Student: The target is an SH3 domain-containing protein from Spirosoma.

Target sequence: MTDINLHDAEITGIEHDEASQELILKATHPSGEKYQIVFLTVEWWELCSFGVQNVLFSIAPFDKHSLTKGIIVDQDIPDQYAKMVSEGDYVFFIIKASIGLEGWVLAAEMRIDPV

Starting nanobody sequence: EVQLVESGGGLVQAGDSLRLSCTASGRTYSVFGMAWFRQAPGKEREFVSVIESYSGRTDYADSVRGRFSISADSAKNTVYLQMNSLKPEDTAVYYCAVNLVFSVDLSYRAGEYDHWGQGTQVTVSS

Modelled complex:
């Protein structure tokens, strides 16, 4: 499974909609077009380094077909969340930064919406 | 938004091969999966094949497994359906569709697809 390459998107906001169980990253494409990265049925996340400038390198998804013991160790994935991925329909999304915002999101799905 | 253009349909004889193409344009960075569906006269639209954009995972309807092959050229935003050993029962309008949701499971139902092409007619004579 390859990383989701979002062409150096700039992240300008983070929103959690608890009623809908969504975590939303407000994004701008290098062309200036605005969009949202939406994580659906979000269970947990750990995000850090959100600052004045946040530029994505990629998003790396790990699901039951791709999560390995080596990845769990390398990414320091908590055992309870690794189990949710291996036994269920959750995906562990690693947010890889060029600048700023990085971390991970545990959610069932990811969608990219226009604004 | 995403726009889809199918091509490659036509009239062929049983046993022939045909290759369909579907090219996506517009907001293609939001596309996580592409599929082919088909609809014969008087029947409901049915699943044919799917490819998930980032994992490369594929699956096929039982009626076409071993005869049809789905592949993608991400540089061209294009998905192909290679149809070999065609039978008269393969006669249908073939539709390309895109899924804007990344998830664990492949999507087999038409209702899970957000954008559709206009369709291309495939007719297989005996």
């Amino acid at each position: 499974m390859t990383d989701i390459n979002l062409h150096d998107a700039e992240i300008t906001g983070i929103e959690h909609d608890e009623a809908s169980q969504e975590l939303i990253l407000k994004a701008t494409h290098p062309s200036g077009e605005k969009y949202q990265i939406v994580f659906l049925t979000v269970e947990w996340w750990e995000l850090c380094s959100f600052g004045v400038q946040n530029v994505l390198f990629s998003i790396a998804p790990f699901d039951k077909h791709s999560l390995t013991k080596g990845i769990i160790v390398d990414q320091d994935i908590p055992d309870q969340y690794a189990k949710m991925v291996s036994e269920g329909d959750y995906v562990f999304f690693i947010i890889k930064a060029s600048i700023g915002l990085e971390g991970w999101v545990l959610a069932a799905e990811m969608r990219i919406d226009p604004v | 938004e995403v726009q889809l253009v199918e091509s490659g349909g036509g009239l062929v004889q049983a046993g022939d091969s045909l290759r369909l193409s579907c090219t996506a344009s517009g907001r293609t960075y939001s596309v996580f999966g592409m599929a082919w569906f088909r609809q014969a006269p008087g029947k409901e639209r049915e699943f044919v094949s799917v490819i998930e954009s980032y994992s490369g995972r594929t699956d096929y309807a039982d009626s076409v497994r071993g005869r049809f092959s789905i592949s993608a050229d991400s540089a061209k935003n294009t998905v192909y359906l290679q149809m070999n050993s065609l039978k008269p029962e393969d006669t249908a309008v073939y539709y390309c569709a895109v899924n804007l949701v990344f998830s664990v499971d492949l999507s087999y139902r038409a209702g899970e697809y957000d954008h559709w092409g206009q369709g291309t007619q495939v007719t297989v004579s005996s």

Tutor: Every structure and outcome here is a computed prediction about the interface, not a laboratory measurement.

Student: The first trial puts F102Y and D105R into the binder's CDR3 loop. What happens?

Tutor: The pair is computed to be favorable and becomes the working design. Binder Asp105 sat near the target's Asp89, two negative charges together, whereas Arg105 forms a salt bridge with it. Tyr102 keeps the packing against target Pro61, Val91 and Phe93 and the backbone hydrogen bond to Met110, but loses packing with Met1 and Met110. Relieving the repulsion plausibly helps, though neither mutation is tested alone.

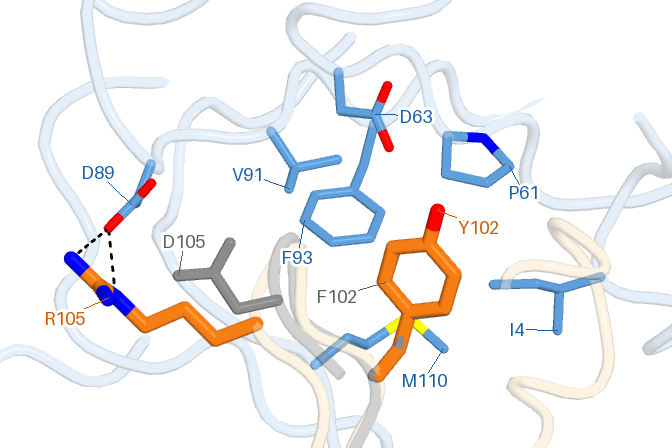
F102Y and D105R, with old side chains gray, new ones orange, and target residues including Pro61, Asp89 and Phe93 blue. Here and below, any dashes link polar atoms that lie close in one sampled model; the text goes by what most predictions agree on, which may be fewer bonds.

Student: What about F32K in CDR1 with Y102D?

Tutor: The predicted effect is strongly negative, and no reliable binding pose emerges. Binder Phe32 rested against target Ile4, Met110 and Ile112, and Tyr102 also had nonpolar neighbors. Burying charges in such places probably costs too much.

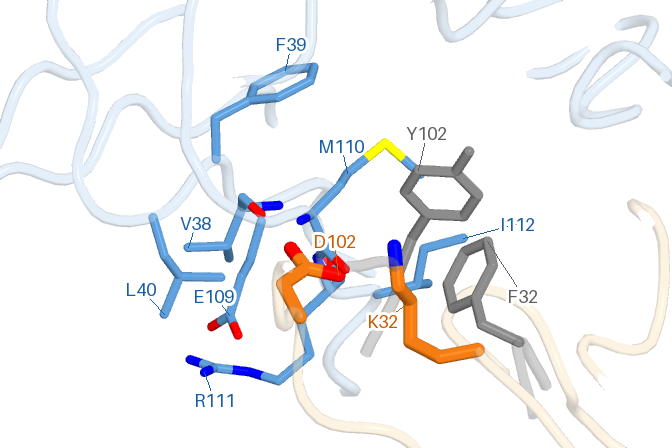
Y102D and F32K overlaid on the earlier pose, with target residues including Phe39, Met110 and Ile112.

Student: And R57K in CDR2 with R105Y?

Tutor: That is inferior by the score. Binder Lys57 keeps arginine's salt bridge to target Asp63 but loses contact with His65. Tyr105 hydrogen-bonds to target Asp89, which may be a poor substitute for a charge pair.

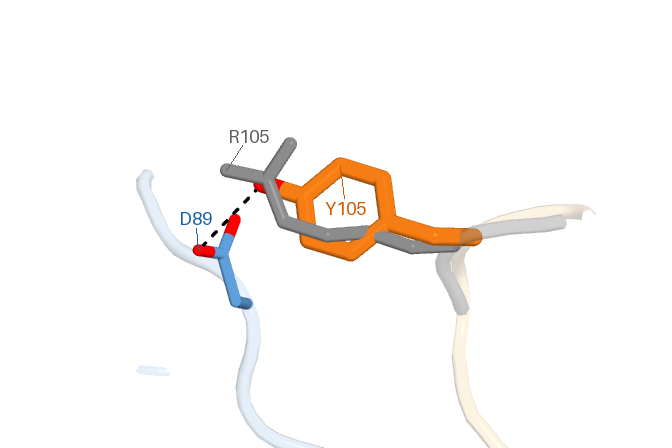
R105Y beside target Asp89.

Student: How do R57N and R105W fare at those same positions?

Tutor: They are computed to be unfavorable. Binder Asn57, shorter and neutral, makes no lasting contact with the target. Trp105 lies against target Asp89 and hydrogen-bonds to it. Two salt bridges are gone, and either loss could matter.

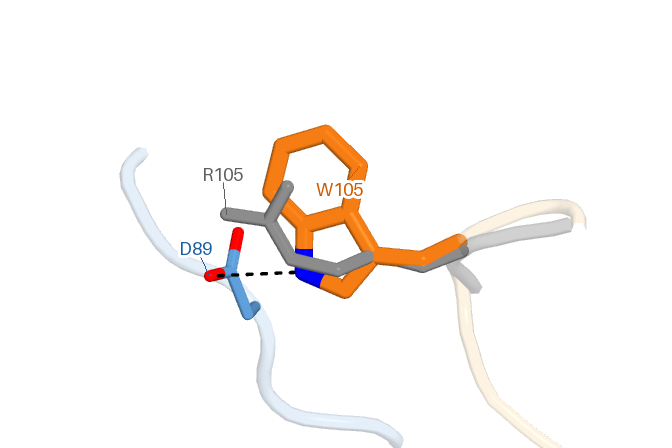
R105W beside target Asp89.

Student: What comes of Y29Q in CDR1 with Y102V?

Tutor: They are predicted to diminish binding greatly, leaving the binder's placement uncertain. Its Tyr29 packed against target Leu6, His29, Tyr35 and Ile112 and hydrogen-bonded to Glu33. Glutamine lacks that broad ring, while valine at 102 may be too short to fill its hydrophobic site.

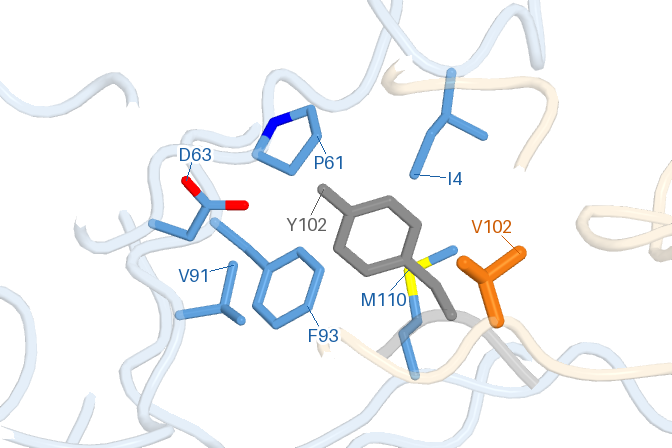
Y102V overlaid on the earlier pose, with target Pro61, Val91, Phe93 and their neighbors.

Student: Suppose the mutations are Y102L and S103R.

Tutor: The result is superior by the score and becomes the working design. Binder Leu102 keeps tyrosine's packing partners and backbone hydrogen bond and adds target Ile4, so this site does not require an aromatic ring. Where Ser103 simply touched target Glu109, Arg103 adds a salt bridge. The pair comes out ahead even though binder Arg57 and Arg105 lose their bridges to target Asp63 and Asp89.

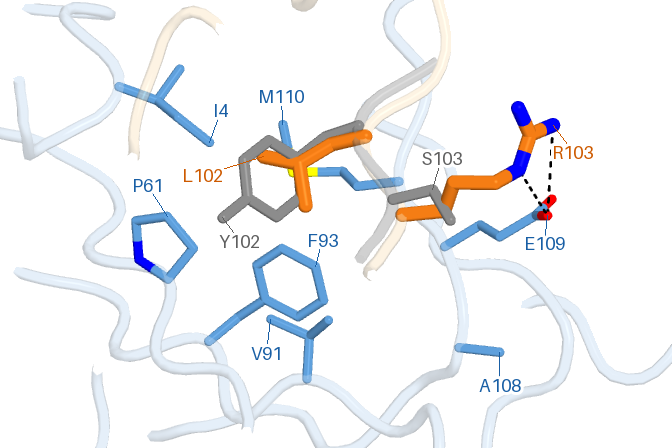
Y102L and S103R with target residues including Ile4, Phe93 and Glu109.

Student: Staying in CDR3, what do L100Y and V104M do?

Tutor: Their predicted effect is strongly negative. Binder position 100 only grazes target Met110, Arg111 and Ile112 with either side chain. Met104 trades valine's contacts with target Lys64 and Asp89 for Pro61, Asp63 and Val91. Extra bulk might strain the loop, but the contacts do not explain so large a drop.

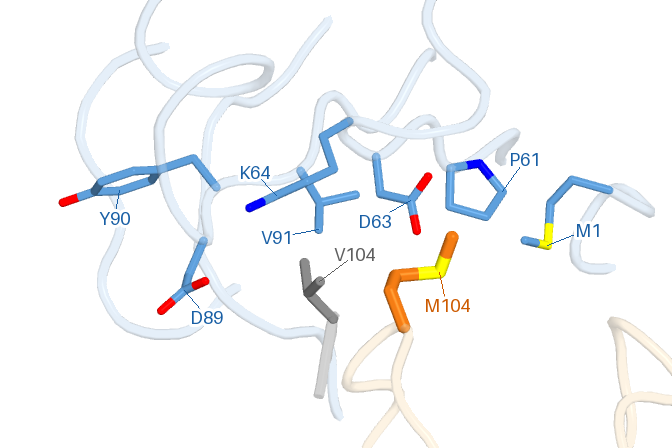
V104M with target residues including Pro61, Asp63, Asp89 and Val91.

Student: How about R57Q with R103L?

Tutor: That is far inferior by the score, with no dependable pose. Binder Arg57 had packed against and hydrogen-bonded to target His65, and Arg103 had paired with Glu109. Leucine cannot form that salt bridge, and removing two positive charges probably suits this acidic surface poorly.

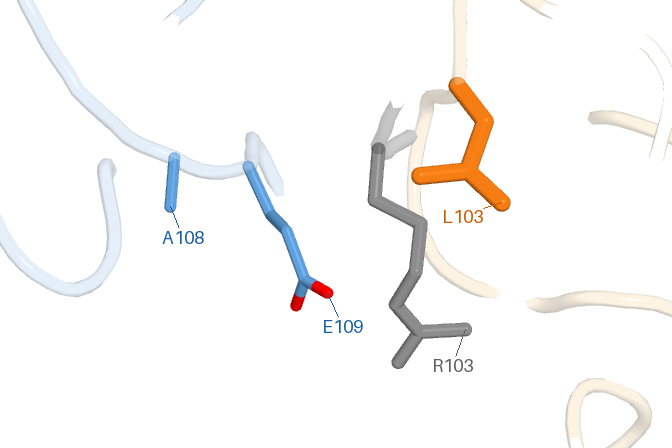
R103L beside target Ala108 and Glu109.

Student: And E52R in CDR2 with V104A?

Tutor: The predicted effect is about neutral, so the working design stays. Binder Glu52 had no steady partner, while Arg52 forms a salt bridge with target Asp63. Ala104 gives up valine's packing against target Lys64 and Asp89 and only skims the surface. A gain and a loss may cancel, or both may be small.

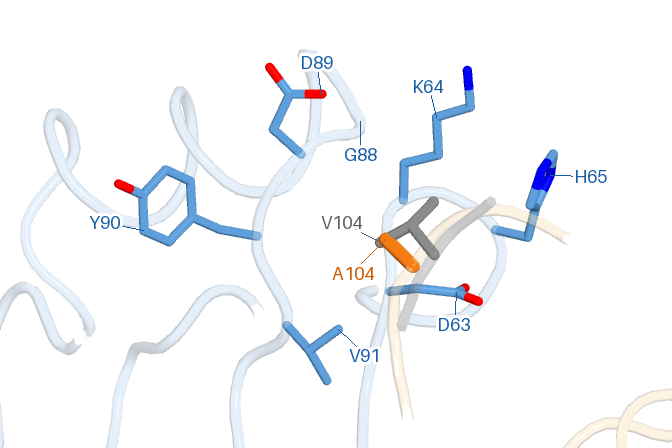
V104A with target residues including Lys64, Asp89 and Val91.

Student: What if R103L comes with S30Y in CDR1?

Tutor: This is computed to be highly unfavorable, and the complex cannot be modelled with confidence. Binder Ser30 lay against target Ile112, where tyrosine may be too large. Losing Arg103's bridge to target Glu109 is again a suspect, though the two effects cannot be separated.

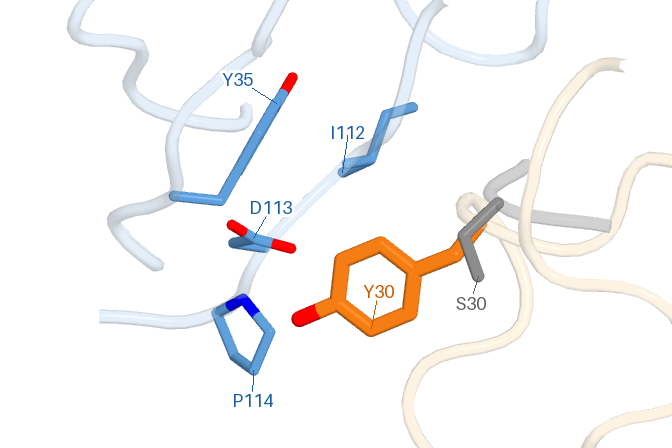
S30Y with target Tyr35, Ile112, Asp113 and Pro114.

Student: What do L100Q and V104P give?

Tutor: They are predicted to boost binding, and both enter the working design. Binder Gln100 stays at the fringe of the interface, as leucine did. Pro104 keeps valine's contact with target Asp89 and exchanges Lys64 for Val91, while binder Arg57 regains its salt bridge to target Asp63. Proline restricts the backbone and may steady CDR3, but glutamine could contribute too.

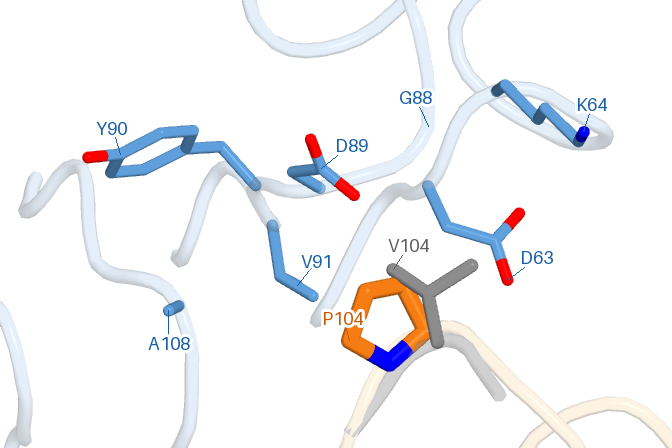
V104P with target residues including Lys64, Asp89 and Val91.

Student: How does the trial of Y29R and E52Y turn out?

Tutor: It is far inferior by the score and yields no trustworthy pose. Binder Glu52 now sits near the like-charged target Asp63, so a neutral replacement might seem useful. However, tyrosine adds bulk there, and Arg29 brings a charge into the largely nonpolar site that Tyr29 filled. Either could disrupt the fit.

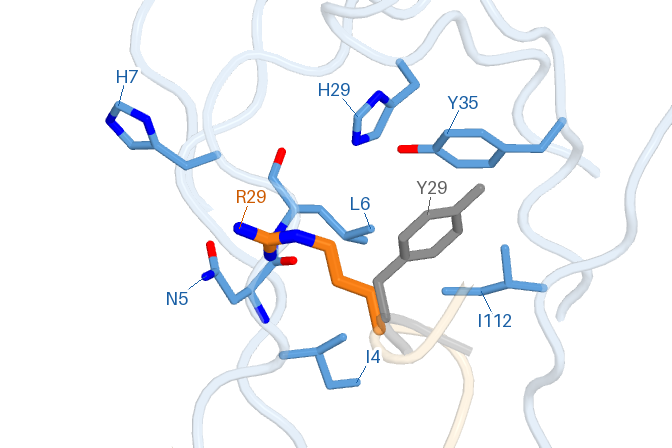
Y29R overlaid on the earlier pose, with target residues including Leu6, His29, Tyr35 and Ile112.

Student: What about R27K and Y29F, both in CDR1?

Tutor: They are predicted to diminish binding. Binder Lys27 preserves the salt bridge to target Glu33 but loses arginine's contact with Pro114. Phe29 still meets target Tyr35 and Ile112, but no longer Leu6 or His29, and it has no hydroxyl to bond with Glu33. Even conservative replacements can shed contacts.

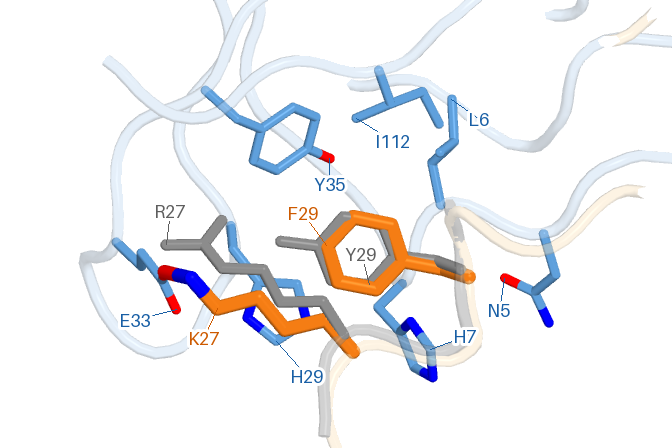
Y29F and R27K with target residues including His29, Glu33 and Tyr35.

Student: And Y54G in CDR2 with R103N?

Tutor: The predicted effect is sharply negative, without a reliable pose. Binder Tyr54 rested on target Pro61 and hydrogen-bonded to Asp63. Glycine removes that side chain and may loosen CDR2, while Asn103 lacks the charge to pair with target Glu109.

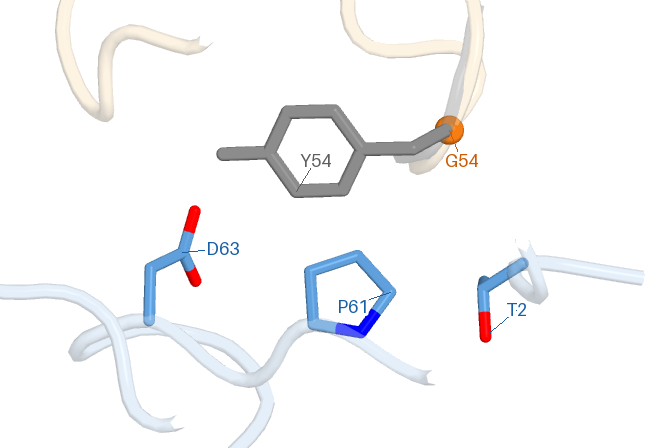
Y54G overlaid on the earlier pose, with target Thr2, Pro61 and Asp63.

Student: What happens with S30G and R57K?

Tutor: They are computed to be very unfavorable, which the local contacts do not explain. Binder Gly30 brushes target Ile112 as serine now does, and Lys57 retains the contacts with target Asp63 and His65. Elsewhere, binder Arg27 and Tyr29 lose packing with target Pro114 and Leu6, respectively, and Tyr54 loses its hydrogen bond, perhaps reflecting a wider loosening.

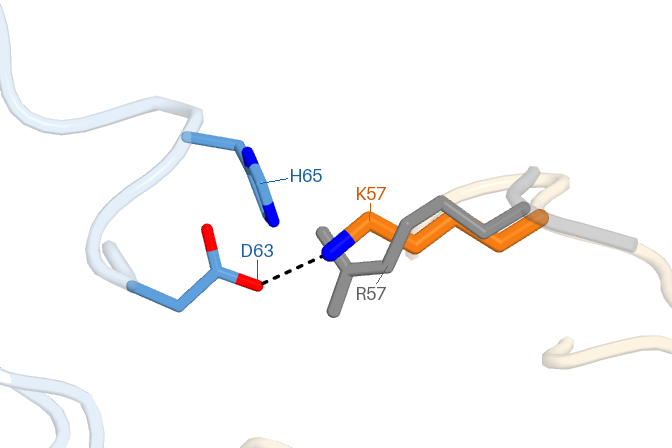
R57K beside target Asp63 and His65.

Student: How do Y54I and P104A compare with the working design?

Tutor: They are roughly level by the score and are not carried forward. Binder Ile54 loses the hydrogen bond to target Asp63 but keeps Pro61, adds packing with Met1, Thr2 and Ile4, and makes backbone hydrogen bonds with Thr2. Ala104 retains target Asp89 but loses Val91. The new contacts may offset the lost ones.

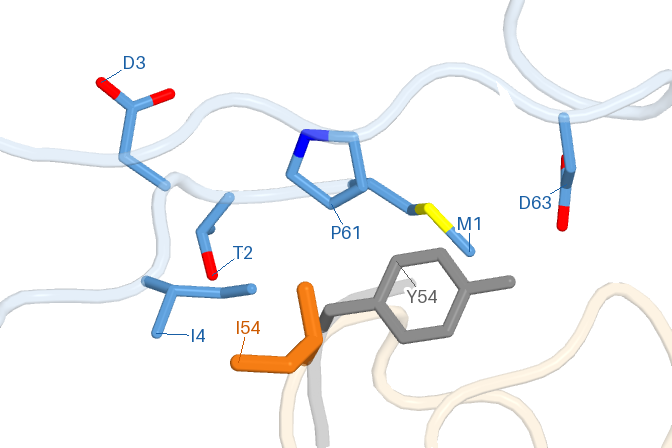
Y54I with target residues including Met1, Thr2, Ile4 and Pro61.

Student: What is the effect of R57G with R103S?

Tutor: The pair is predicted to diminish binding greatly. Binder Gly57 has no stable contact and Ser103 only grazes target Pro61, so the salt bridges to target Asp63 and Glu109 both vanish. The binder shifts, gaining backbone hydrogen bonds to target Asn5 while its Phe32 leaves target Ile4. This suggests that one or both arginines help set its orientation.

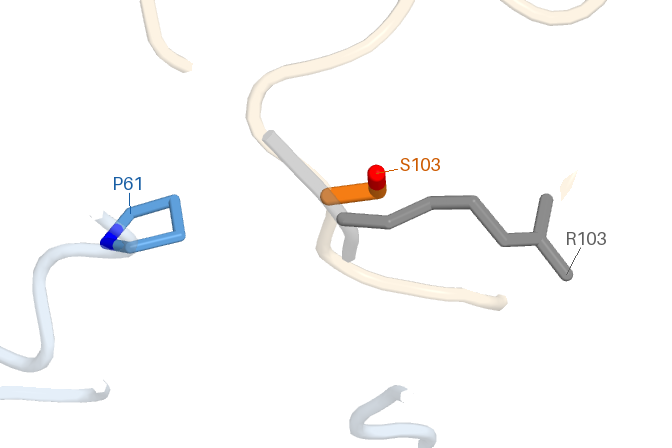
R103S with target Pro61, the old binder overlaid on the new pose.

Student: And Y29Q with L102M?

Tutor: That is far inferior by the score. Binder Gln29 hardly reaches the residues that tyrosine packed against, and the hydrogen bond to target Glu33 is lost. Met102 keeps its backbone hydrogen bond and contacts with target Pro61 and Phe93, but loses leucine's packing with Ile4, Val91 and Met110. Both hydrophobic sites appear less well filled.

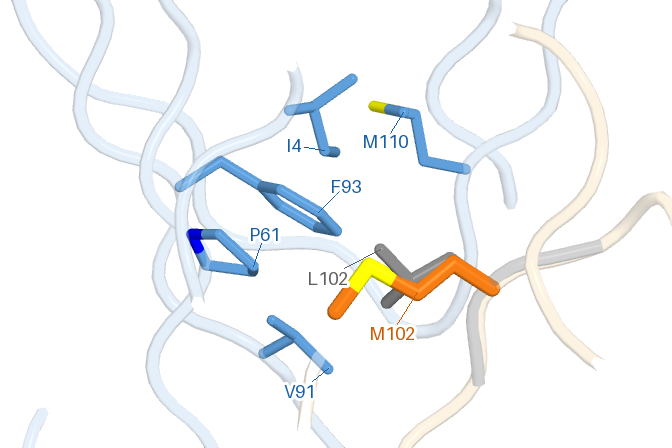
L102M with target Ile4, Pro61, Val91, Phe93 and Met110.

Student: Which design is best overall?

Tutor: The working design carrying L100Q, F102L, S103R, V104P and D105R. It is far superior to the start by the score, and its interface is predicted with confidence.

Final sequence: EVQLVESGGGLVQAGDSLRLSCTASGRTYSVFGMAWFRQAPGKEREFVSVIESYSGRTDYADSVRGRFSISADSAKNTVYLQMNSLKPEDTAVYYCAVNQVLRPRLSYRAGEYDHWGQGTQVTVSS

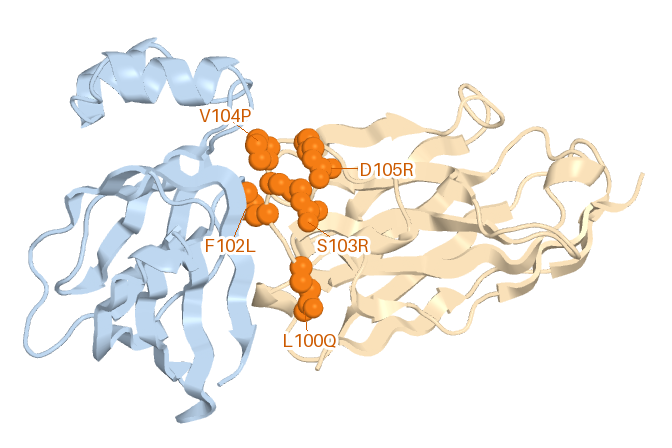
The final complex, with the target pale blue, the binder pale orange, and side chains that differ from the start as orange spheres.

Student: So what does this target want from a binder?

Tutor: The predictions favor well-filled hydrophobic sites flanked by positive charges. Binder Leu102 fits among target Ile4, Pro61, Val91, Phe93 and Met110, with a backbone hydrogen bond to Met110. Binder Phe32 and Tyr29 cover the surface around target Ile112, and Tyr29 also hydrogen-bonds to target Glu33. Arginines at binder positions 27, 57 and 103 pair with target Glu33, Asp63 and Glu109, respectively. Arg105 replaces a repelling charge, though it has no steady contact in the final complex. Compact side chains such as proline appear to suit position 104, and position 54 accommodates tyrosine or isoleucine.

The predictions disfavor charged or small side chains in the hydrophobic sites, added bulk at 100 and 104 together, and replacing Tyr29 or the three bridging arginines. Because every trial changes two residues, these preferences for individual positions remain inferences.